Student: The target is the DJ-1/PfpI domain-containing protein from Bacillales: MKKTAILLYPQFSEYELSVALSILMQGNKPSVTVGLNHQPIKGESGLSCLVDSSVDEIKFSEFDSLLLPGCMDVMTFIKEPKLTEFVKQVNSSETVIASISSSPLLLAKAGLLRGRKFTVGLTEEAIENLGVFEKENYSEDVVVKDGNIITARGRGFIRFGIEFGKALKLTFDESWYKE
The starting binder is a nanobody, numbered sequentially along its chain: QVQLVESGGGLVQAGDSLRLSCAASGRTFGSIADGWFRQALGKEREFVAVINGVNDYTYYTDSVKGRFTISRDNAKNTVYLQMNSLKPEDTAVYYCARIPRGYQFSLLGTSDADYWGQGTQVTVSS

Folding the sequences together gives this model.
Amino acid sequence: MKKTAILLYPQFSEYELSVALSILMQGNKPSVTVGLNHQPIKGESGLSCLVDSSVDEIKFSEFDSLLLPGCMDVMTFIKEPKLTEFVKQVNSSETVIASISSSPLLLAKAGLLRGRKFTVGLTEEAIENLGVFEKENYSEDVVVKDGNIITARGRGFIRFGIEFGKALKLTFDESWYKE
Amino acid sequence: QVQLVESGGGLVQAGDSLRLSCAASGRTFGSIADGWFRQALGKEREFVAVINGVNDYTYYTDSVKGRFTISRDNAKNTVYLQMNSLKPEDTAVYYCARIPRGYQFSLLGTSDADYWGQGTQVTVSS
């Protein structure tokens, strides 16, 4: 079974990963956390993480899916071309990509949102000023699936995880995440 | 109700240093970061620096990067701005602010803050 790559960066939003990670566990999906390097990463709420691997060490053929949390500092997505390059290299027509909150910006920079419906957890002003989004394809829906790409707003993290698990065809009990 | 009180402003010469303090009383609901903003005469209030409330991650506007340092003492509920190598263009009223969830550090503006202090004047003479 091919692996899910979980891309982590400074100030990533821990809560946005919570349901998706639980679903990967239920489905016995192998996963690898990937960073820019091996330096410790602090999440936005203070979780300290050491990644399993780095973008420079990855054999992208081992992966069939990509999971991207948001982060508080979108300059990471703008200033780090290695992140953009990694996403391009993992991407294929069958790669399932799940991107939440601010991280669809990275997909847009990689050209993966062209002609695709999407959402993103940024203000409309930020969407316009960043200049990499096709605004006609922007949706305010909480979760948007267009082919192999799932995008979501941060408040949709439960549906986001469920849709990711369904797209991966994993066996899991989604009622566990409902009140 | 939260009260934010800045102190440490004053009149100094170019090249001098100042340390601003922002003491908070009461609790802020939903705030996840602390920031400094400034307003020069006849200008709009602008972002200066921000620090994450739990992990000390910082971001600075380009004009102060390398000269200013934001820090936090959680035990004293106090945020500091160490301002080194001051320039006349740093002359402004400096405000501390509380920043709620949902902000982007590199895109912070005045509308992103929930609570403001009264401000402290910093004047840098040439």
Both the structures and the binding effects here are computed, not measured, so each effect is a prediction. The first mutant is Tyr57→Lys/Tyr59→Arg, with both swaps in CDR2. How does it do?

Tutor: Predicted affinity falls sharply, so the start remains the current lead. In the start, the binder's Tyr57 packs against the target's Gln11 and Asp73 and hydrogen-bonds to Asp73, while Tyr59 makes only slight contact with Asp73 and Met75. The mutant has no reliable modelled placement, so its new contacts can't be read. A likely factor is that Lys57 has no aromatic ring to replace the lost packing, but the two swaps can't be separated.

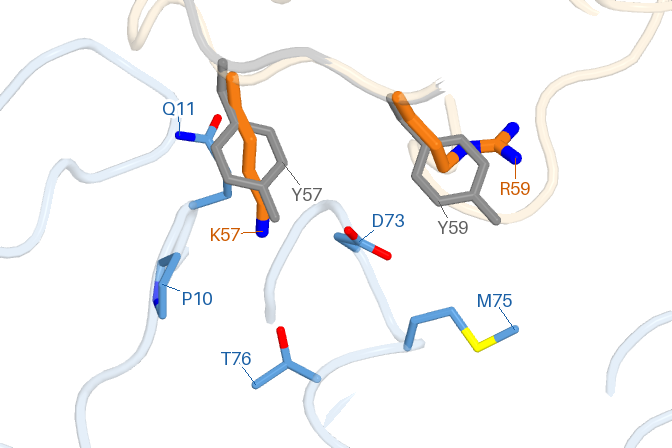
Tyr57→Lys/Tyr59→Arg laid onto the earlier design's pose, with old side chains gray, new ones orange, and target residues Pro10, Gln11, Asp73, Met75 and Thr76 blue. Here and below, any dashes link polar atoms that lie close in one sampled model; the text counts only contacts that most of the models share.

Student: Next is Tyr103→Phe/Ser106→Ala, both in CDR3. Does losing two hydroxyls matter?

Tutor: This pair is predicted to be beneficial, and it becomes the current lead. Phe103 still packs on the target's Met72, and Ala106 still packs on Met75. Both swaps remove a polar group beside a methionine, which probably suits these greasy contacts. Elsewhere, the binder's Phe105 gains packing on Gln11, while Gln104 loses its hydrogen bond to the backbone of Cys71 and its packing on Met72. The predictions don't show which swap helps.

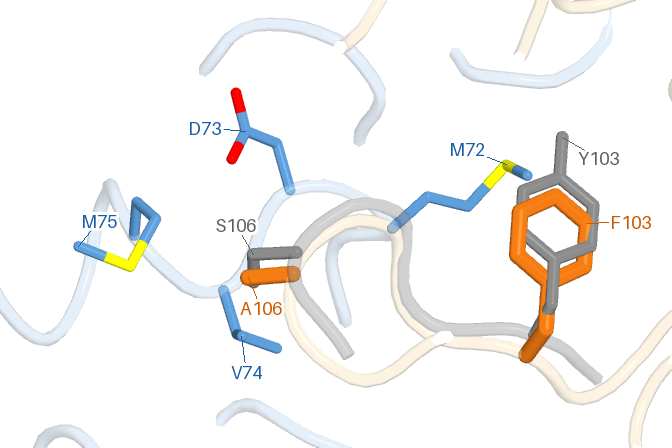
Close-up of Ser106→Ala/Tyr103→Phe with target residues Met72, Asp73, Val74 and Met75.

Student: With Phe103 and Ala106 now in the lead, what about Asn55→Ser/Tyr57→Asn in CDR2 plus Phe105→Met in CDR3?

Tutor: Predicted binding is much weaker, and the lead stays. Asn55 hydrogen-bonds to the target's Gln11 and to the backbone of Gly43. Phe105 packs on Gln11, Met72 and Asp73, and its backbone hydrogen-bonds to that of Met72. The model no longer places the mutant with confidence. Two aromatic rings are gone at once, which may well be part of the problem, though no single swap can be blamed.

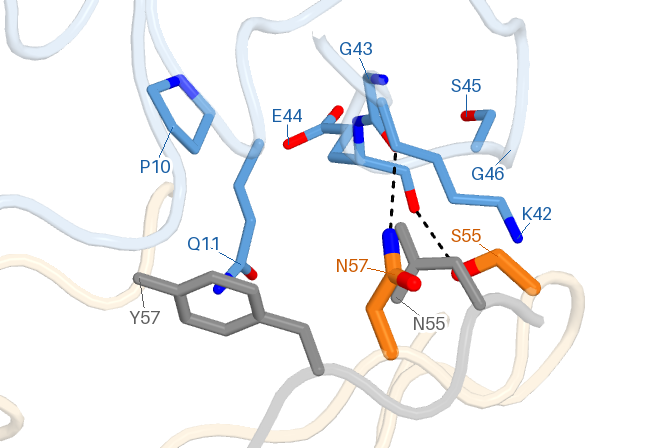
Close-up of Tyr57→Asn/Asn55→Ser with target residues Pro10, Gln11, Lys42, Gly43, Glu44, Ser45 and Gly46.

Student: Then Asn52→Arg/Asn55→Thr in CDR2, with Phe103→Gln in CDR3?

Tutor: That is predicted to be strongly deleterious, so nothing carries forward. In the lead, Asn52 hydrogen-bonds to the target's Gln11 and to the backbone of Glu44, next to the Gly43 contact made by Asn55. Phe103 covers Met72. None of this can be traced in the mutant, whose pose is unreliable. Arginine is far bulkier than asparagine, and polar Gln103 is a poorer match for a methionine; either could contribute.

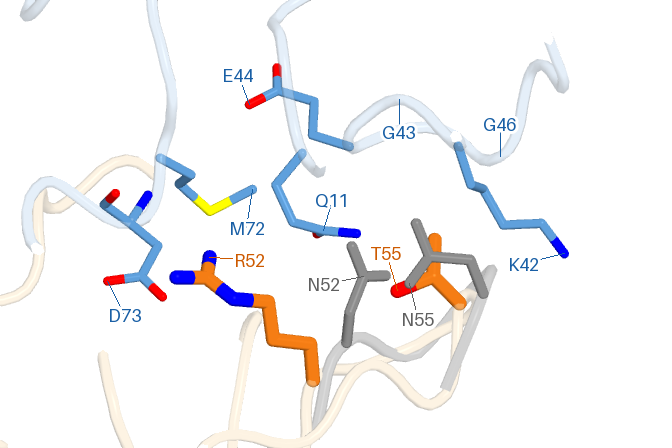
Close-up of Asn55→Thr/Asn52→Arg with target residues Gln11, Lys42, Gly43, Glu44, Gly46, Met72 and Asp73.

Student: What happens with Ala106→Arg/Leu107→His, side by side in CDR3?

Tutor: Predicted affinity drops a long way, and the lead is unchanged. Ala106 sits against the target's Met75 and Leu107 against Val74, both nonpolar side chains on a helix. The mutant's placement is uncertain. The likely trouble is that a large charged group and a polar ring replace two small or greasy residues on a nonpolar patch.

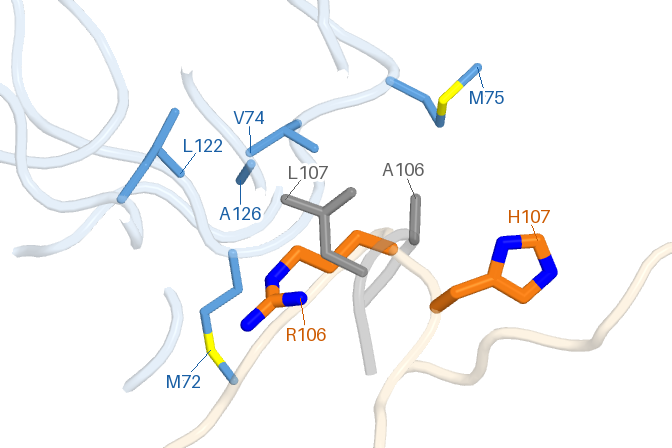
Leu107→His/Ala106→Arg laid onto the earlier design's pose, with target residues Met72, Val74, Met75, Leu122 and Ala126.

Student: And Arg101→Gly/Phe105→Leu, also in CDR3?

Tutor: Much weaker binding is predicted, so the lead holds. Arg101 forms a salt bridge with the target's Glu44, and glycine has no charge with which to keep it. Phe105 would also exchange its ring for a smaller aliphatic group over Gln11, Met72 and Asp73. Losing the charge pair is a plausible cause, but the two swaps come together and the model gives no dependable pose.

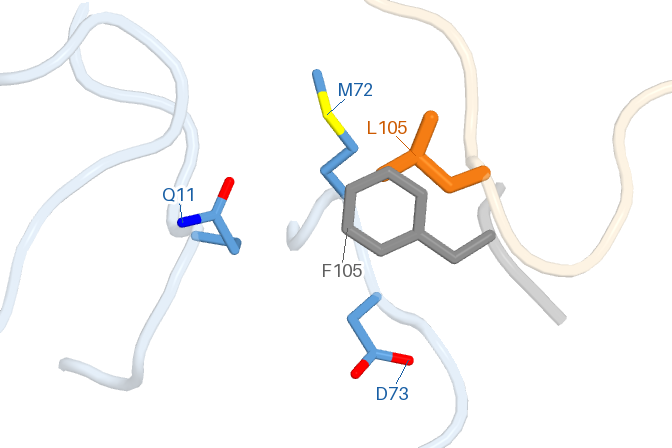
Close-up of Phe105→Leu with target residues Gln11, Met72 and Asp73.

Student: Now Tyr57→Ser, Phe103→Tyr and Phe105→Gly. The middle one restores the starting residue.

Tutor: Predicted affinity is far lower, and the lead stays put. Tyr103 packed on the target's Met72 in the start, so it is not incompatible with binding by itself. Ser57 and Gly105, however, remove two aromatic side chains that cover Gln11 and Asp73. That loss of bulk probably matters, although the three swaps aren't tested apart and the pose is not trustworthy.

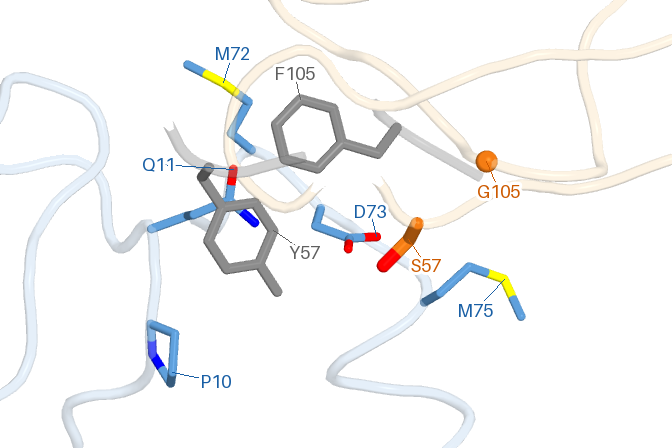
Close-up of Phe105→Gly/Tyr57→Ser with target residues Pro10, Gln11, Met72, Asp73 and Met75.

Student: Suppose position 105 keeps an aromatic ring: Tyr57→Arg/Phe105→Trp?

Tutor: It is still predicted to be severely deleterious, and the lead remains. Arg57 could in principle attract the target's Asp73, yet opposite charge does not rescue this mutant, just as it did not with Lys57. Trp105 is larger than Phe105 and may not fit the same space. With no confident placement, the balance between these two explanations stays open.

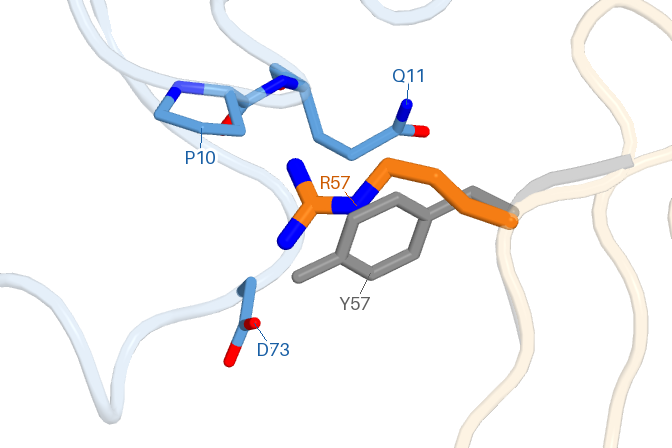
Tyr57→Arg laid onto the earlier design's pose, with target residues Pro10, Gln11 and Asp73.

Student: How about Tyr57→Asp/Phe103→Tyr/Phe105→Trp?

Tutor: Predicted binding is again far weaker, with no change of lead. Asp57 would put a negative charge where Tyr57 meets the target's negatively charged Asp73, so repulsion is a reasonable suspicion. Trp105 is present here too, so the fault can't be pinned on Asp57, and the model offers no solid contacts to check.

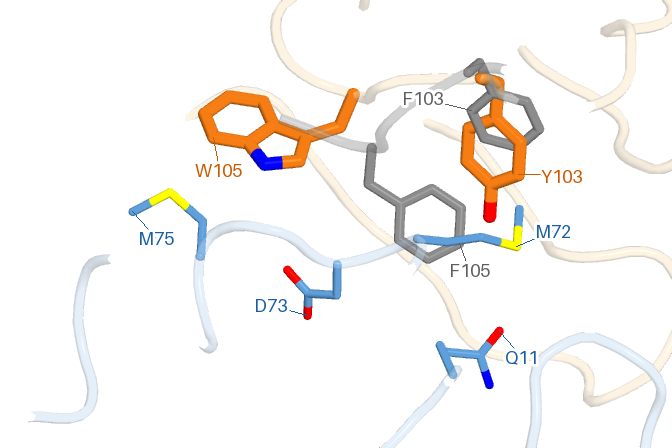
Phe105→Trp/Phe103→Tyr laid onto the earlier design's pose, with target residues Gln11, Met72, Asp73 and Met75.

Student: Tyr57→Ile/Tyr59→Phe leaves CDR3 alone. Is that easier to accept?

Tutor: No, predicted affinity decreases greatly, and the lead survives. Ile57 is greasy but can neither stack as a ring nor hydrogen-bond to the target's Asp73. Tyr59 packs on Met75 in the lead, and Phe59 differs only by a missing hydroxyl. The loss at position 57 looks the likelier cause, but that is an inference, as the pose is unclear.

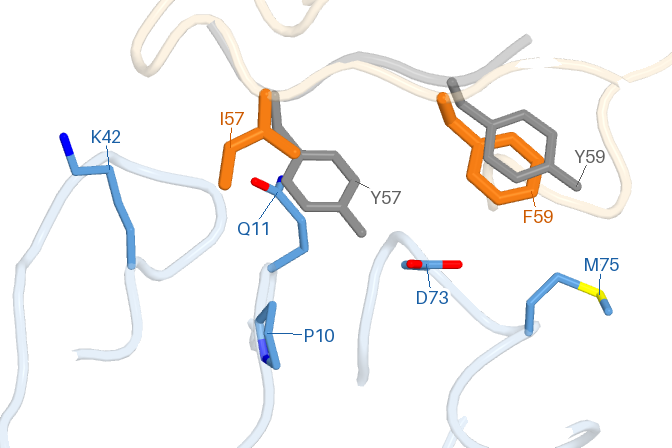
Close-up of Tyr57→Ile/Tyr59→Phe with target residues Pro10, Gln11, Lys42, Asp73 and Met75.

Student: Next, Asn52→Lys in CDR2 with Phe105→Leu and Leu107→Phe in CDR3?

Tutor: Predicted binding is weaker, though not drastically so, and the lead is kept. This time the pose is readable. Lys52 keeps the hydrogen bonds to the target's Gln11 and the Glu44 backbone and adds packing on Met72. Phe107 extends from Val74 to Ala126 and Leu130. Leu105 keeps its backbone hydrogen bond but loses its packing on Gln11. The binder's Asn55 also loses its hydrogen bond to Gln11, and Arg101 its salt bridge with Glu44. Those polar losses may outweigh the added packing.

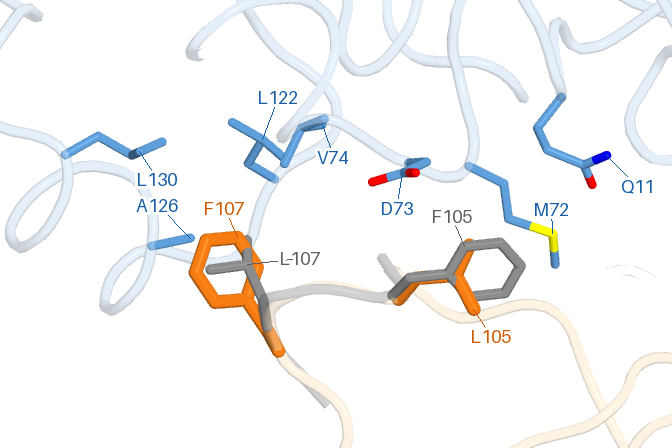
Close-up of Phe105→Leu/Leu107→Phe with target residues Gln11, Met72, Asp73, Val74, Leu122, Ala126 and Leu130.

Student: And Tyr57→Leu/Phe103→Tyr/Phe105→Leu?

Tutor: This one is predicted to bind far more weakly, so the lead stands. Leu105 kept a readable pose in the previous mutant, so it need not abolish binding alone. Here Leu57 also takes away the ring and hydroxyl that meet the target's Gln11 and Asp73. Their combined loss is a fair guess at the cause, with no reliable pose to confirm it.

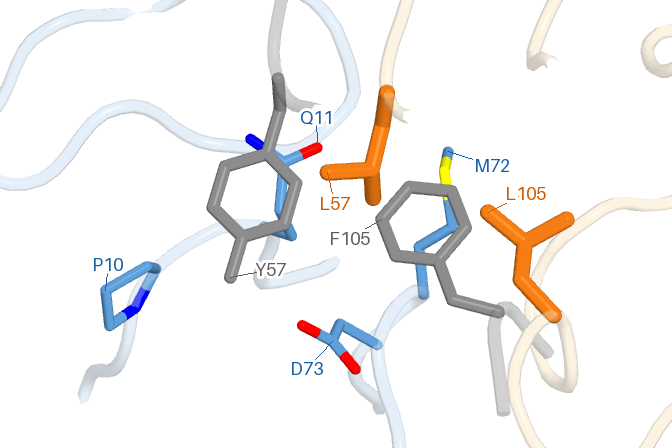
Close-up of Phe105→Leu/Tyr57→Leu with target residues Pro10, Gln11, Met72 and Asp73.

Student: What about Gly53→Arg in CDR2 with Pro100→Arg and Leu107→Phe in CDR3?

Tutor: Predicted affinity rises, and all three swaps join the current lead. Neither Arg53 nor Arg100 makes a steady contact with the target, and nor did the residues they replace. Phe107 reaches past Val74 to Ala126 and Leu130, and its larger greasy surface probably helps. The binder's Gln104 regains its contacts with Cys71 and Met72, while Phe105 gives up Gln11. The arginines' share is unknown.

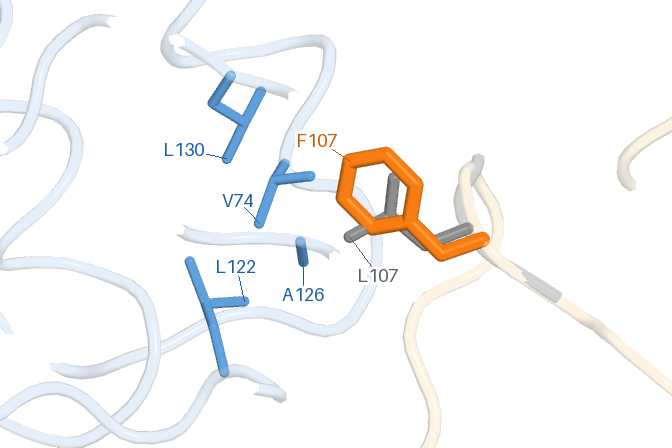
Close-up of Leu107→Phe with target residues Val74, Leu122, Ala126 and Leu130.

Student: On that new lead, Tyr57→Phe/Tyr59→Glu/Phe105→Met?

Tutor: Predicted affinity is much lower, and the lead is unchanged. Phe57 keeps a ring but has no hydroxyl to hydrogen-bond with the target's Asp73. Glu59 brings a negative charge to a spot where Tyr59 packs on Asp73 and Met75, so charge repulsion is one plausible reason. Met105 may add to the damage; the pose is too uncertain to tell.

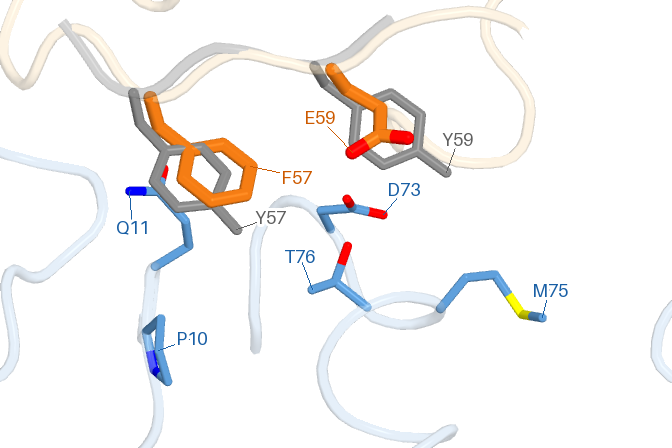
Close-up of Tyr57→Phe/Tyr59→Glu with target residues Pro10, Gln11, Asp73, Met75 and Thr76.

Student: Then Ser31→Thr in CDR1 with Tyr59→His in CDR2?

Tutor: Predicted binding is stronger, and both swaps are carried forward. The contacts don't explain it: residue 31 has no steady target contact before or after, His59 loses the packing on Asp73 and Met75, and the binder's Ala106 loses Met75 as well.

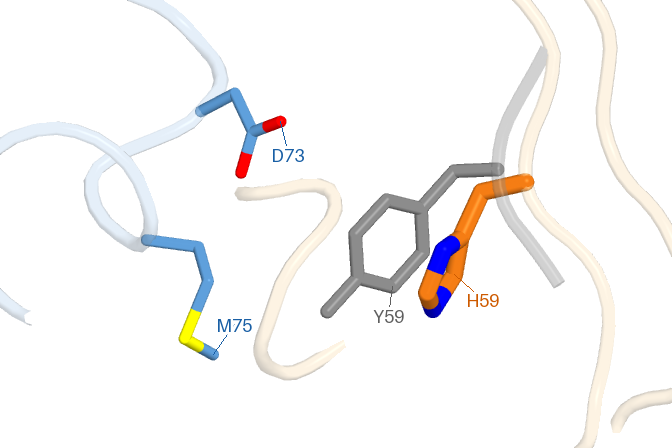
Close-up of Tyr59→His with target residues Asp73 and Met75.

Student: So which design finishes best?

Tutor: That last mutant does, with predicted affinity much higher than the start's. It carries Ser31→Thr, Gly53→Arg, Tyr59→His, Pro100→Arg, Tyr103→Phe, Ser106→Ala and Leu107→Phe: QVQLVESGGGLVQAGDSLRLSCAASGRTFGTIADGWFRQALGKEREFVAVINRVNDYTHYTDSVKGRFTISRDNAKNTVYLQMNSLKPEDTAVYYCARIRRGFQFAFLGTSDADYWGQGTQVTVSS

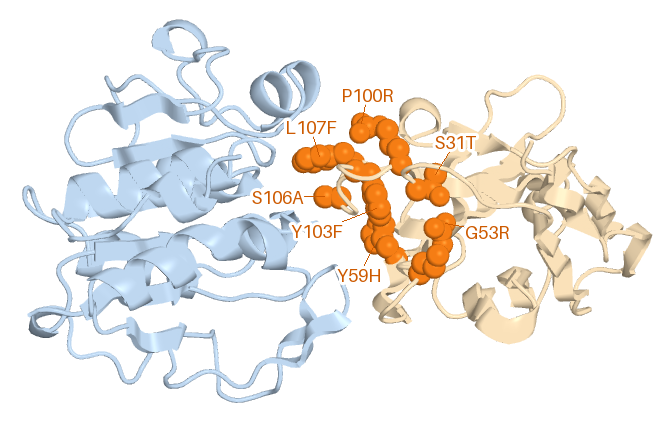
The whole final complex, target pale blue and binder pale orange, with side chains that differ from the start as orange spheres.

Student: What does this target want from a binder?

Tutor: The predictions favor keeping Tyr57, which offers both a ring and a hydroxyl to Gln11 and Asp73. Every replacement there fares far worse, whether charged, small, greasy or Phe, though always alongside other swaps. Keep Phe105 over Met72 and Asp73 too: Leu, Met, Trp and Gly all appear only in weaker mutants, again never alone.

In CDR2, Asn52 and Asn55 suit the polar edge at Gln11, Gly43 and Glu44. Lys52 can keep its hydrogen bonds, but no replacement at either position appears in an improved design.

For the greasy side, the predictions favor an aromatic residue at 103 against Met72, and Phe107 against Val74, Ala126 and Leu130. Small Ala106 is accepted; avoid putting Arg there together with His107. Position 59 is looser, since His is accepted without any steady contact, while Arg, Phe and Glu appear only in failing combinations. The benefit of Arg53, Arg100 and Thr31 remains unproven, because none is tested alone or touches the target steadily.